# A minibinder against a Uma2 family endonuclease

The target was a Uma2 family endonuclease from Chitinophagaceae, a protein with the restriction endonuclease fold, and the sequence used may be just one domain of it.

Target sequence: MRNAVNDKIYTVEEYIQYELKSDRRHEFINGQLFEMPGEKDINNQMAGLIYILLIQFLKSKGYQIYNHDVKVAIPDGRKFYYPDVFATKEEKSPDNQYIKYKPEIIVEVVSESTQVTDYVDKYIDYIKIASLRYYIIIEPETVLVTVYEKDETGNWFARKYTNINDAVKLEKLQTEFLVKDIYSA

The site combined a helical stretch from E112 to I127 with strand residues Y148 and W156 to K160, and loop residues K79, E139 and L144. The binder was a helical protein of 67 residues.

Starting design: MKKEERLKKMKIFYFHNKDALDDDVDLDELDEFLENADIDEMLEFLEKHEDVPFKIMRNLLKEIKEE

Predicted starting complex, target first:
Amino acid sequence: MRNAVNDKIYTVEEYIQYELKSDRRHEFINGQLFEMPGEKDINNQMAGLIYILLIQFLKSKGYQIYNHDVKVAIPDGRKFYYPDVFATKEEKSPDNQYIKYKPEIIVEVVSESTQVTDYVDKYIDYIKIASLRYYIIIEPETVLVTVYEKDETGNWFARKYTNINDAVKLEKLQTEFLVKDIYSA
Amino acid sequence: MKKEERLKKMKIFYFHNKDALDDDVDLDELDEFLENADIDEMLEFLEKHEDVPFKIMRNLLKEIKEE
């Protein structure tokens, strides 16, 4: 469970200015700021491996891959999150250097404190993003990769990978990766 | 968070994850518990399973029961 940093309700513009001056990152949810928690070494390493894998497979296809410090906006204009890793073909401009609006894949490496948030709250918010094709949740301490995928009608469904020798196929991005490459720490 | 909002989140999580649960889980039984909003029976069923998705369901249900 996360506590807001204070009782003040911020406008989006106030949040952006606060975040530019802060030495810590905060997620913004309906006017409240929530400081990003520290992470275990395994979580940090797994997010880094996923970042490298997505660069290897998607950069040549025109994707920009970001980690940790670039925000994703939720379409309601009231929530901003920092995904562990995401990729987008959104055109770079001076107006979107800190915030992206059109991710196609988002990946979260969960921690004990974020499991409900990543599987429920962020899932509900991320699937509102029209460009999103895949939302992937990775457990660091057991082999479990959950892939949420949008079908041709716009409906979302889950696939689970629990075998280290499985291949996670991301057909809409014309790529795949091996479960063992995520868990190679 | 209100009880009704947490139950809605639980239904969303379950419906979007149920087809990815292990094949030795009786999904018809879980569907029946959820349809009847039978939190105590759902908790008893889920206590038999230690996989991460079931842990999340248990945690959501326990939060609902405690409010």

Every structure and outcome here came from a model's prediction, and none from an experiment. Each step made replacements in the running best and was compared with it.

## Binder helices 1, 2 and 4

The starting design had no reliable placement on the target, so its residues had no assignable contacts. Step 1 changed N to L at position 17, in helix 1, and V to P at position 52, in helix 4. The variant was predicted to bind worse. It too lacked a dependable pose, leaving no contacts to explain the result.

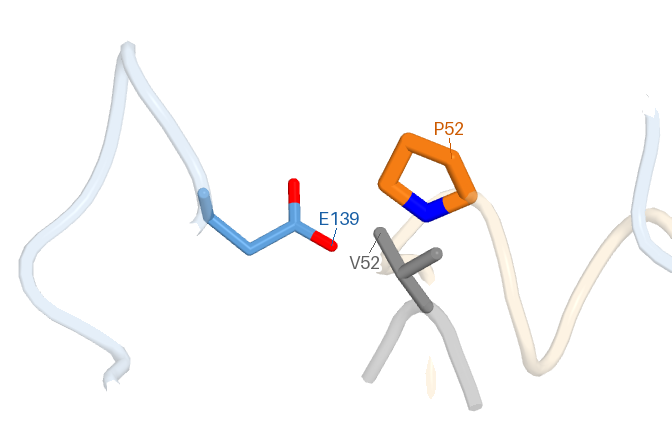
V to P at position 52 near target E139, with the old binder laid onto the new pose, the old side chain gray, the new one orange and target residues blue. These views use one predicted model apiece and draw its polar contacts as dashes; the text goes by what most predictions agree on, which may be fewer bonds.

Step 2 changed F to M at position 13, in helix 1, and L to W at position 60, in helix 4. Predicted affinity fell. The placement stayed uncertain, and the cause with it.

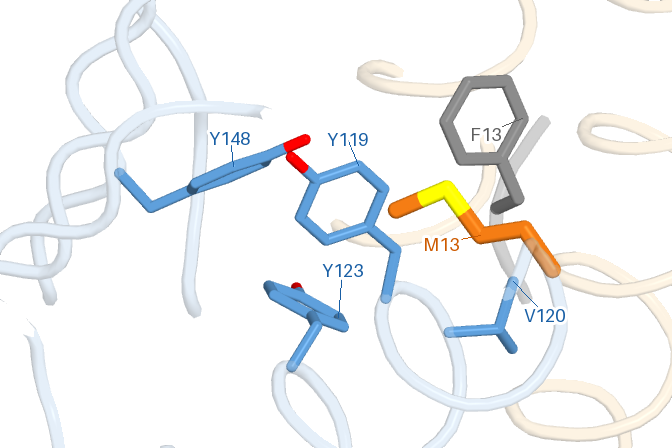
F to M at position 13, with target Y119, V120, Y123 and Y148.

Step 3 paired H to F at position 16, in helix 1, with L to D at position 34, in helix 2. The modelled interaction got weaker, again without a settled pose. Aspartate in place of a helical leucine may have disturbed the binder's own fold.

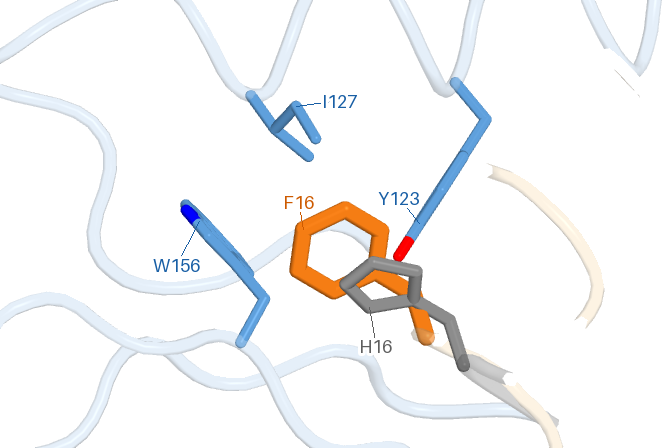
H to F at position 16, with target Y123, I127 and W156.

Step 4 made three replacements in helix 4: N to K at position 59, L to V at position 60 and E to Q at position 63. This design was predicted to bind better and became the running best. It had a well-defined pose, in which binder K59 hydrogen-bonded to target Q115, both K59 and V60 packed against target V116, and Q63 grazed target M1 and V116. Lysine can offer a nonpolar stem and a polar tip at once, which plausibly suited this surface, although the three effects could not be separated.

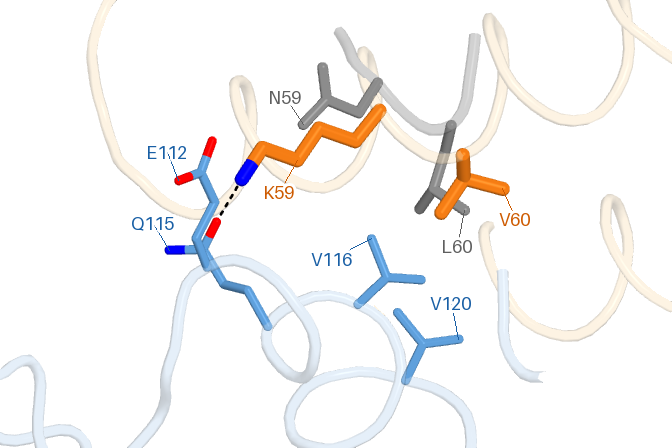
N to K at position 59 and L to V at position 60, with target E112, Q115, V116 and V120.

## The target helix from Q115 to I124 and its surroundings

Step 5 changed M to F at position 1 and Q to F at position 63. The binder's M1 had only brushed target D121, and Q63 had been similarly peripheral. The pair was predicted to be deleterious. The pose became uncertain, which such light contacts did not readily explain.

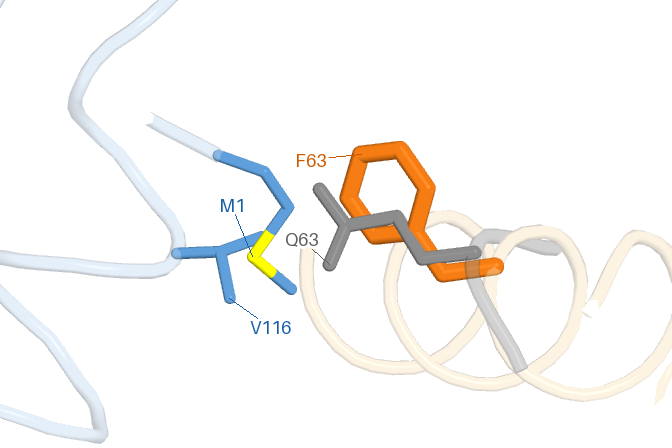
Q to F at position 63, with target M1 and V116.

Step 6 combined F to R at position 13, whose ring had rested on target Y119 and V120, with Q to F at position 63 again. Predicted affinity fell sharply. No reliable pose remained, and since the drop exceeded that of step 5, a charge on this hydrophobic patch was a likely contributor.

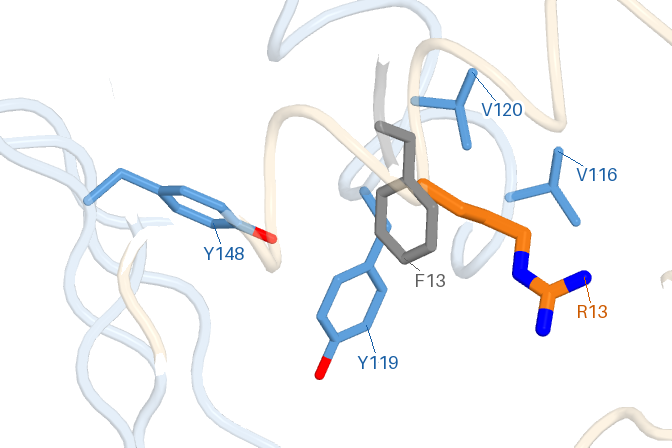
F to R at position 13, with the variant laid onto the earlier design's pose beside target V116, Y119, V120 and Y148.

Step 7 changed K to R at position 9 and I to L at position 56. Binder K9 had formed a salt bridge with target D121 and lain against I124, while I56 had packed against target Q115 and Y119. The modelled interaction got much weaker. The model could no longer place the binder with confidence, so at least one of these conservative replacements seemed a poor fit.

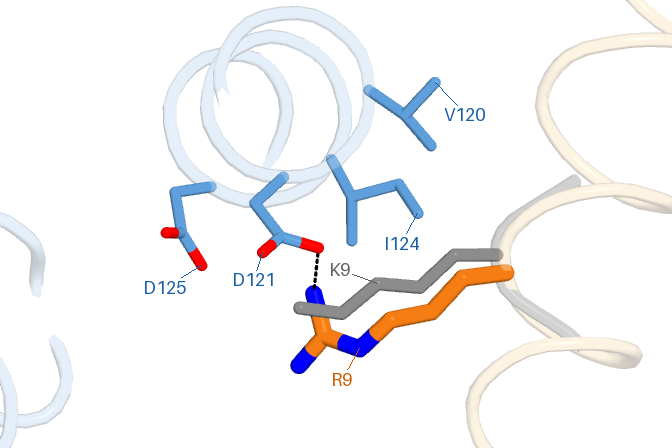
K to R at position 9, with target V120, D121, I124 and D125.

Step 8 changed N to L at position 17 and Q to Y at position 63. Binder N17 had hydrogen-bonded to target Y148 and packed against it, whereas Q63 had sat at the rim. The variant was predicted to bind far worse. Its pose was unresolved, perhaps because leucine cannot make that hydrogen bond, or because an aromatic ring did not suit position 63.

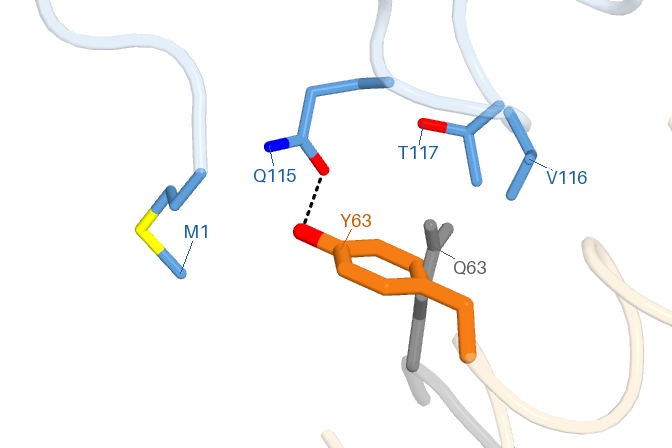
Q to Y at position 63, with target M1, Q115, V116 and T117.

## The target strand from W156 to K160 and the adjoining helix

Step 9 took K to R at position 9, the partner of target D121 and I124, together with A to I at position 20, a loop residue that had touched target A158. Predicted affinity rose, and both were carried forward. Binder R9 kept the lysine's contacts, though it came near the like charge of target K79. I20 spread along target A158, R159 and K160, with a backbone hydrogen bond to K160. That broader coverage probably outweighed the loss of binder H16's contacts with target W156 and A158, and of binder D51's salt bridge to K160. In hindsight, L56 became the likelier problem in step 7.

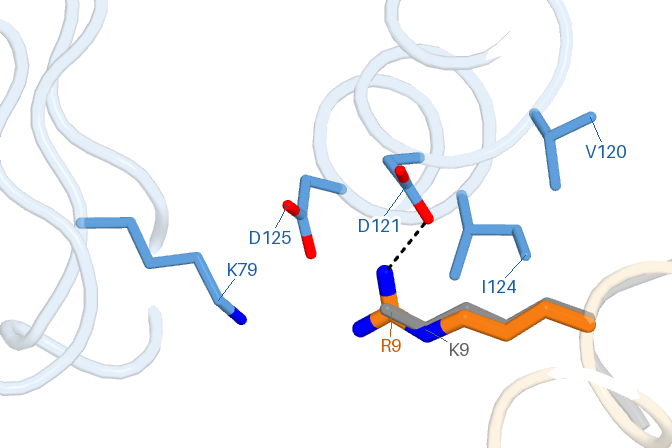
K to R at position 9, with target K79, V120, D121, I124 and D125.

Step 10 changed R to E at position 6, H to L at position 16 and E to V at position 67. Binder R6 and E67 had touched target M1, and H16 had both packed against and hydrogen-bonded to target Y123. The set was predicted to be strongly deleterious. The pose dissolved, possibly because leucine offered Y123 neither a ring nor a polar group, though the other replacements may have contributed.

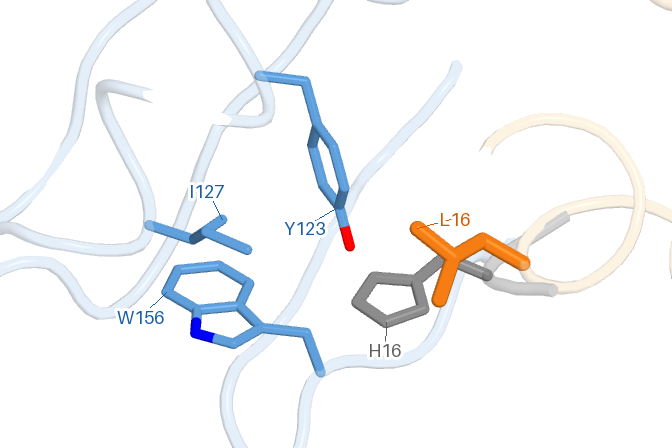
H to L at position 16, with target Y123, I127 and W156.

Step 11 changed D to N at position 19, a loop residue with no lasting target contact, and V to H at position 52, which had packed against target Y119 and L144. The modelled interaction got stronger, giving a new running best. Binder N19 hydrogen-bonded to the backbone of target A158, and H16 regained its backbone bond there. H52 preserved the valine's packing and added a backbone hydrogen bond to target K160. Binder D22 lost a salt bridge to K160, and R9 moved away from target K79. Better hydrogen bonding along the strand was a plausible reason, since asparagine can donate where aspartate cannot.

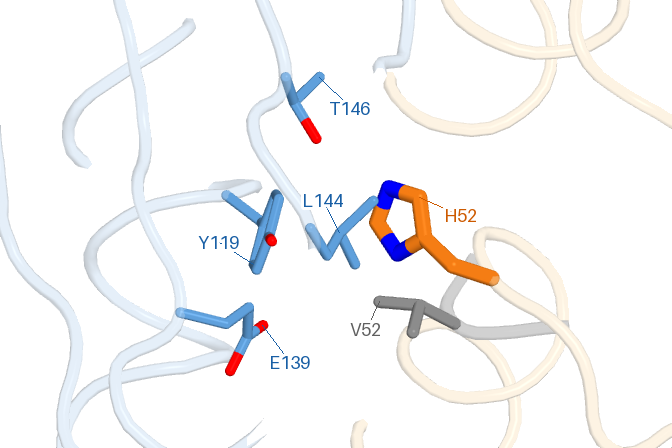
V to H at position 52, with target Y119, E139, L144 and T146.

## Binder helices 1 and 4 and the loops

Step 12 changed K to E at position 59 and V to F at position 60. Both old residues had packed against target V116, and K59 had also made a salt bridge to target E112 and a hydrogen bond to Q115. The variant was predicted to bind worse. Binder E59 kept only the packing, while F60 touched target V116 and V120. Binder R9 gained a salt bridge to target D125 but approached K79 and K128. Reversing the charge beside target E112 was the most evident cost.

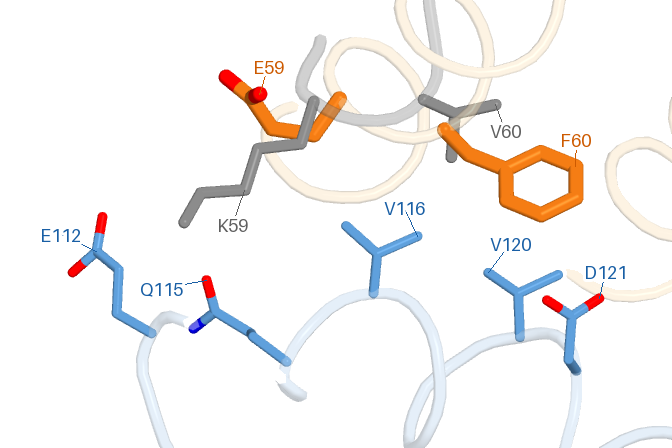
V to F at position 60 and K to E at position 59, with target E112, Q115, V116, V120 and D121.

Step 13 restored three starting residues: R to K at position 9, I to A at position 20 and H to V at position 52. The outgoing residues had engaged target D121 and I124, A158 to K160, and Y119, L144 and K160, respectively. Predicted affinity fell. Binder K9 matched the arginine's contacts, and R6 gained a salt bridge to target D121, but A20 reached only A158 and V52 lacked the bond to K160. The weaker hold on the strand was the likely cause.

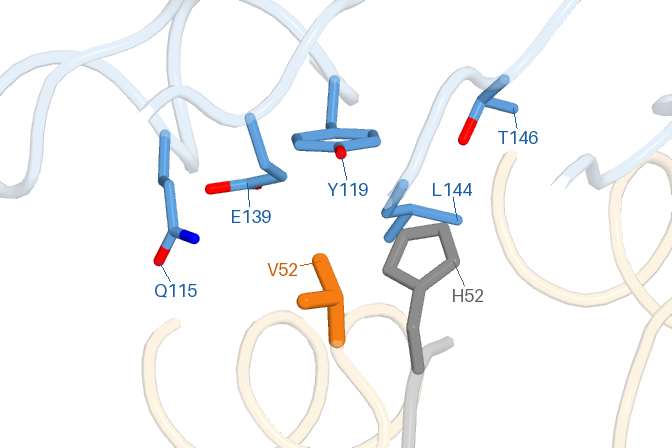
H to V at position 52, with target Q115, Y119, E139, L144 and T146.

Step 14 changed R to N at position 9, which had bridged to target D121 and touched I124, and I to M at position 56, which had sat against target Q115 and Y119. Together they were predicted to be deleterious. Binder N9 kept I124 but lost the salt bridge, and M56 hardly reached Y119. Binder F13 and H52 also slipped off Y119, toward target Y123 and Y148 and toward T146 respectively, and H52 lost its bond to K160. With step 7, this suggested that isoleucine's branched shape helped seat the binder.

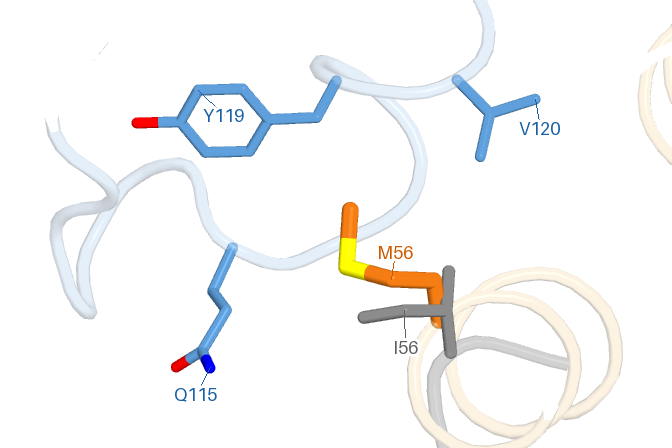
I to M at position 56, with target Q115, Y119 and V120.

Step 15 changed F to N at position 13 and I to A at position 20, which had covered target Y119 and V120 and target A158 to K160, respectively. The modelled interaction got far weaker. Binder N13 hydrogen-bonded to target Y148 and the backbone of Y119 and touched Y123, while A20 merely skimmed the strand. Binder R6 took over from R9 in the salt bridge to target D121, and H52 lost its bond to K160. The new polar contacts apparently could not repay the lost hydrophobic packing.

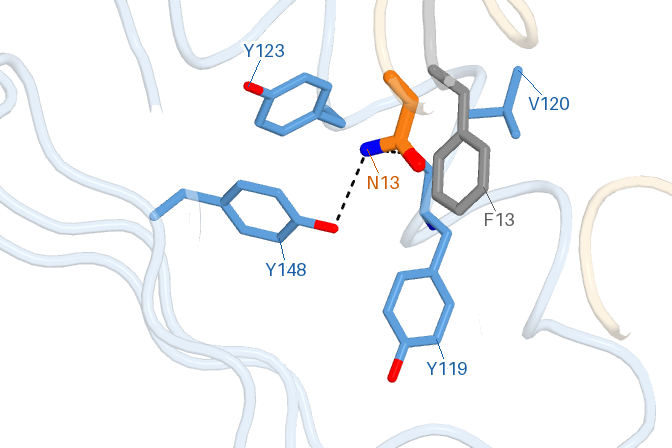
F to N at position 13, with target Y119, V120, Y123 and Y148.

Step 16 changed F to K at position 15, in helix 1, and A to G at position 37, in a loop. Neither old residue had steadily touched the target. The design was predicted to bind better, and both replacements were kept. The new residues had no steady contacts either, but binder H52 exchanged its bond to target K160 for one to E139, and R9 again neared target K79. The contacts offered no clear explanation, so the effect may have run through the binder's own fold.

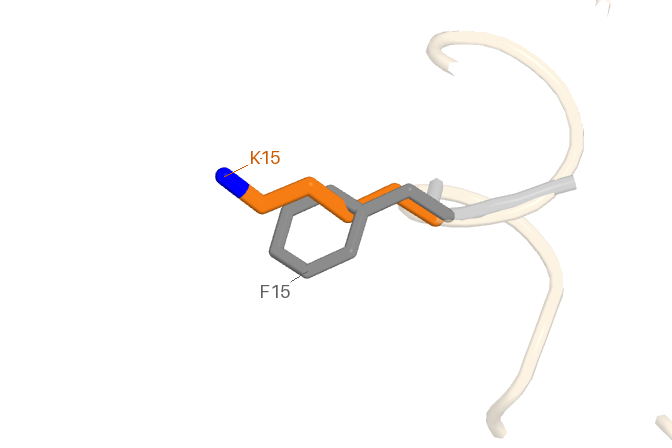
F to K at position 15, with no target residue close enough to be drawn.

## The whole interface

The design from step 16 was the best overall, carrying the replacements of steps 4, 9, 11 and 16. It was predicted to bind far better than the start, with a confidently modelled interface.

Final design: MKKEERLKRMKIFYKHNKNILDDDVDLDELDEFLENGDIDEMLEFLEKHEDHPFKIMRKVLKQIKEE

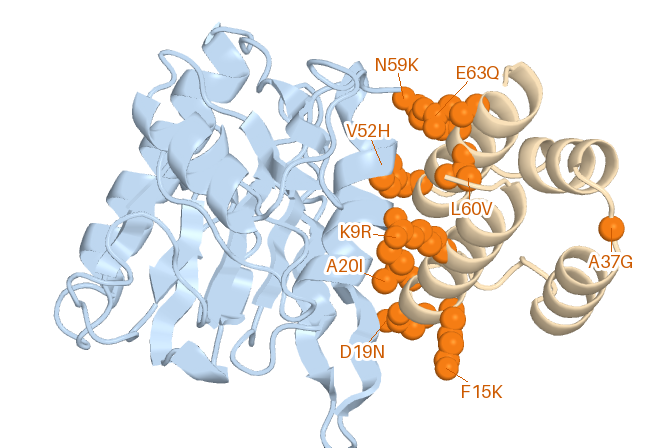
The final complex, with the target pale blue, the binder pale orange and the side chains that differ from the start as orange spheres.

No replacement was tested alone, so the preferences at single positions remained inferences. Along the target helix, the predictions favored a hydrophobic center: binder F13 on target Y119 and V120, I56 on Q115 and Y119, V60 on V116, and I12 on I124. They favored positive charges on either side, at binder position 9 for target D121 and position 59 for target E112.

Toward the strands and loops, they favored side chains that could both pack and hydrogen-bond: binder H16 at target Y123 and W156, N17 at Y148, and H52 at Y119, L144 and E139. The strand from target A158 to K160 was best served by a hydrogen-bond donor at binder position 19 and a larger hydrophobic residue, isoleucine, at 20.

The predictions argued against designs with a polar or charged residue at binder position 13, a purely hydrophobic one at 16 or 17, leucine or methionine at 56, an acid at 59, or an aromatic ring at 60 or 63.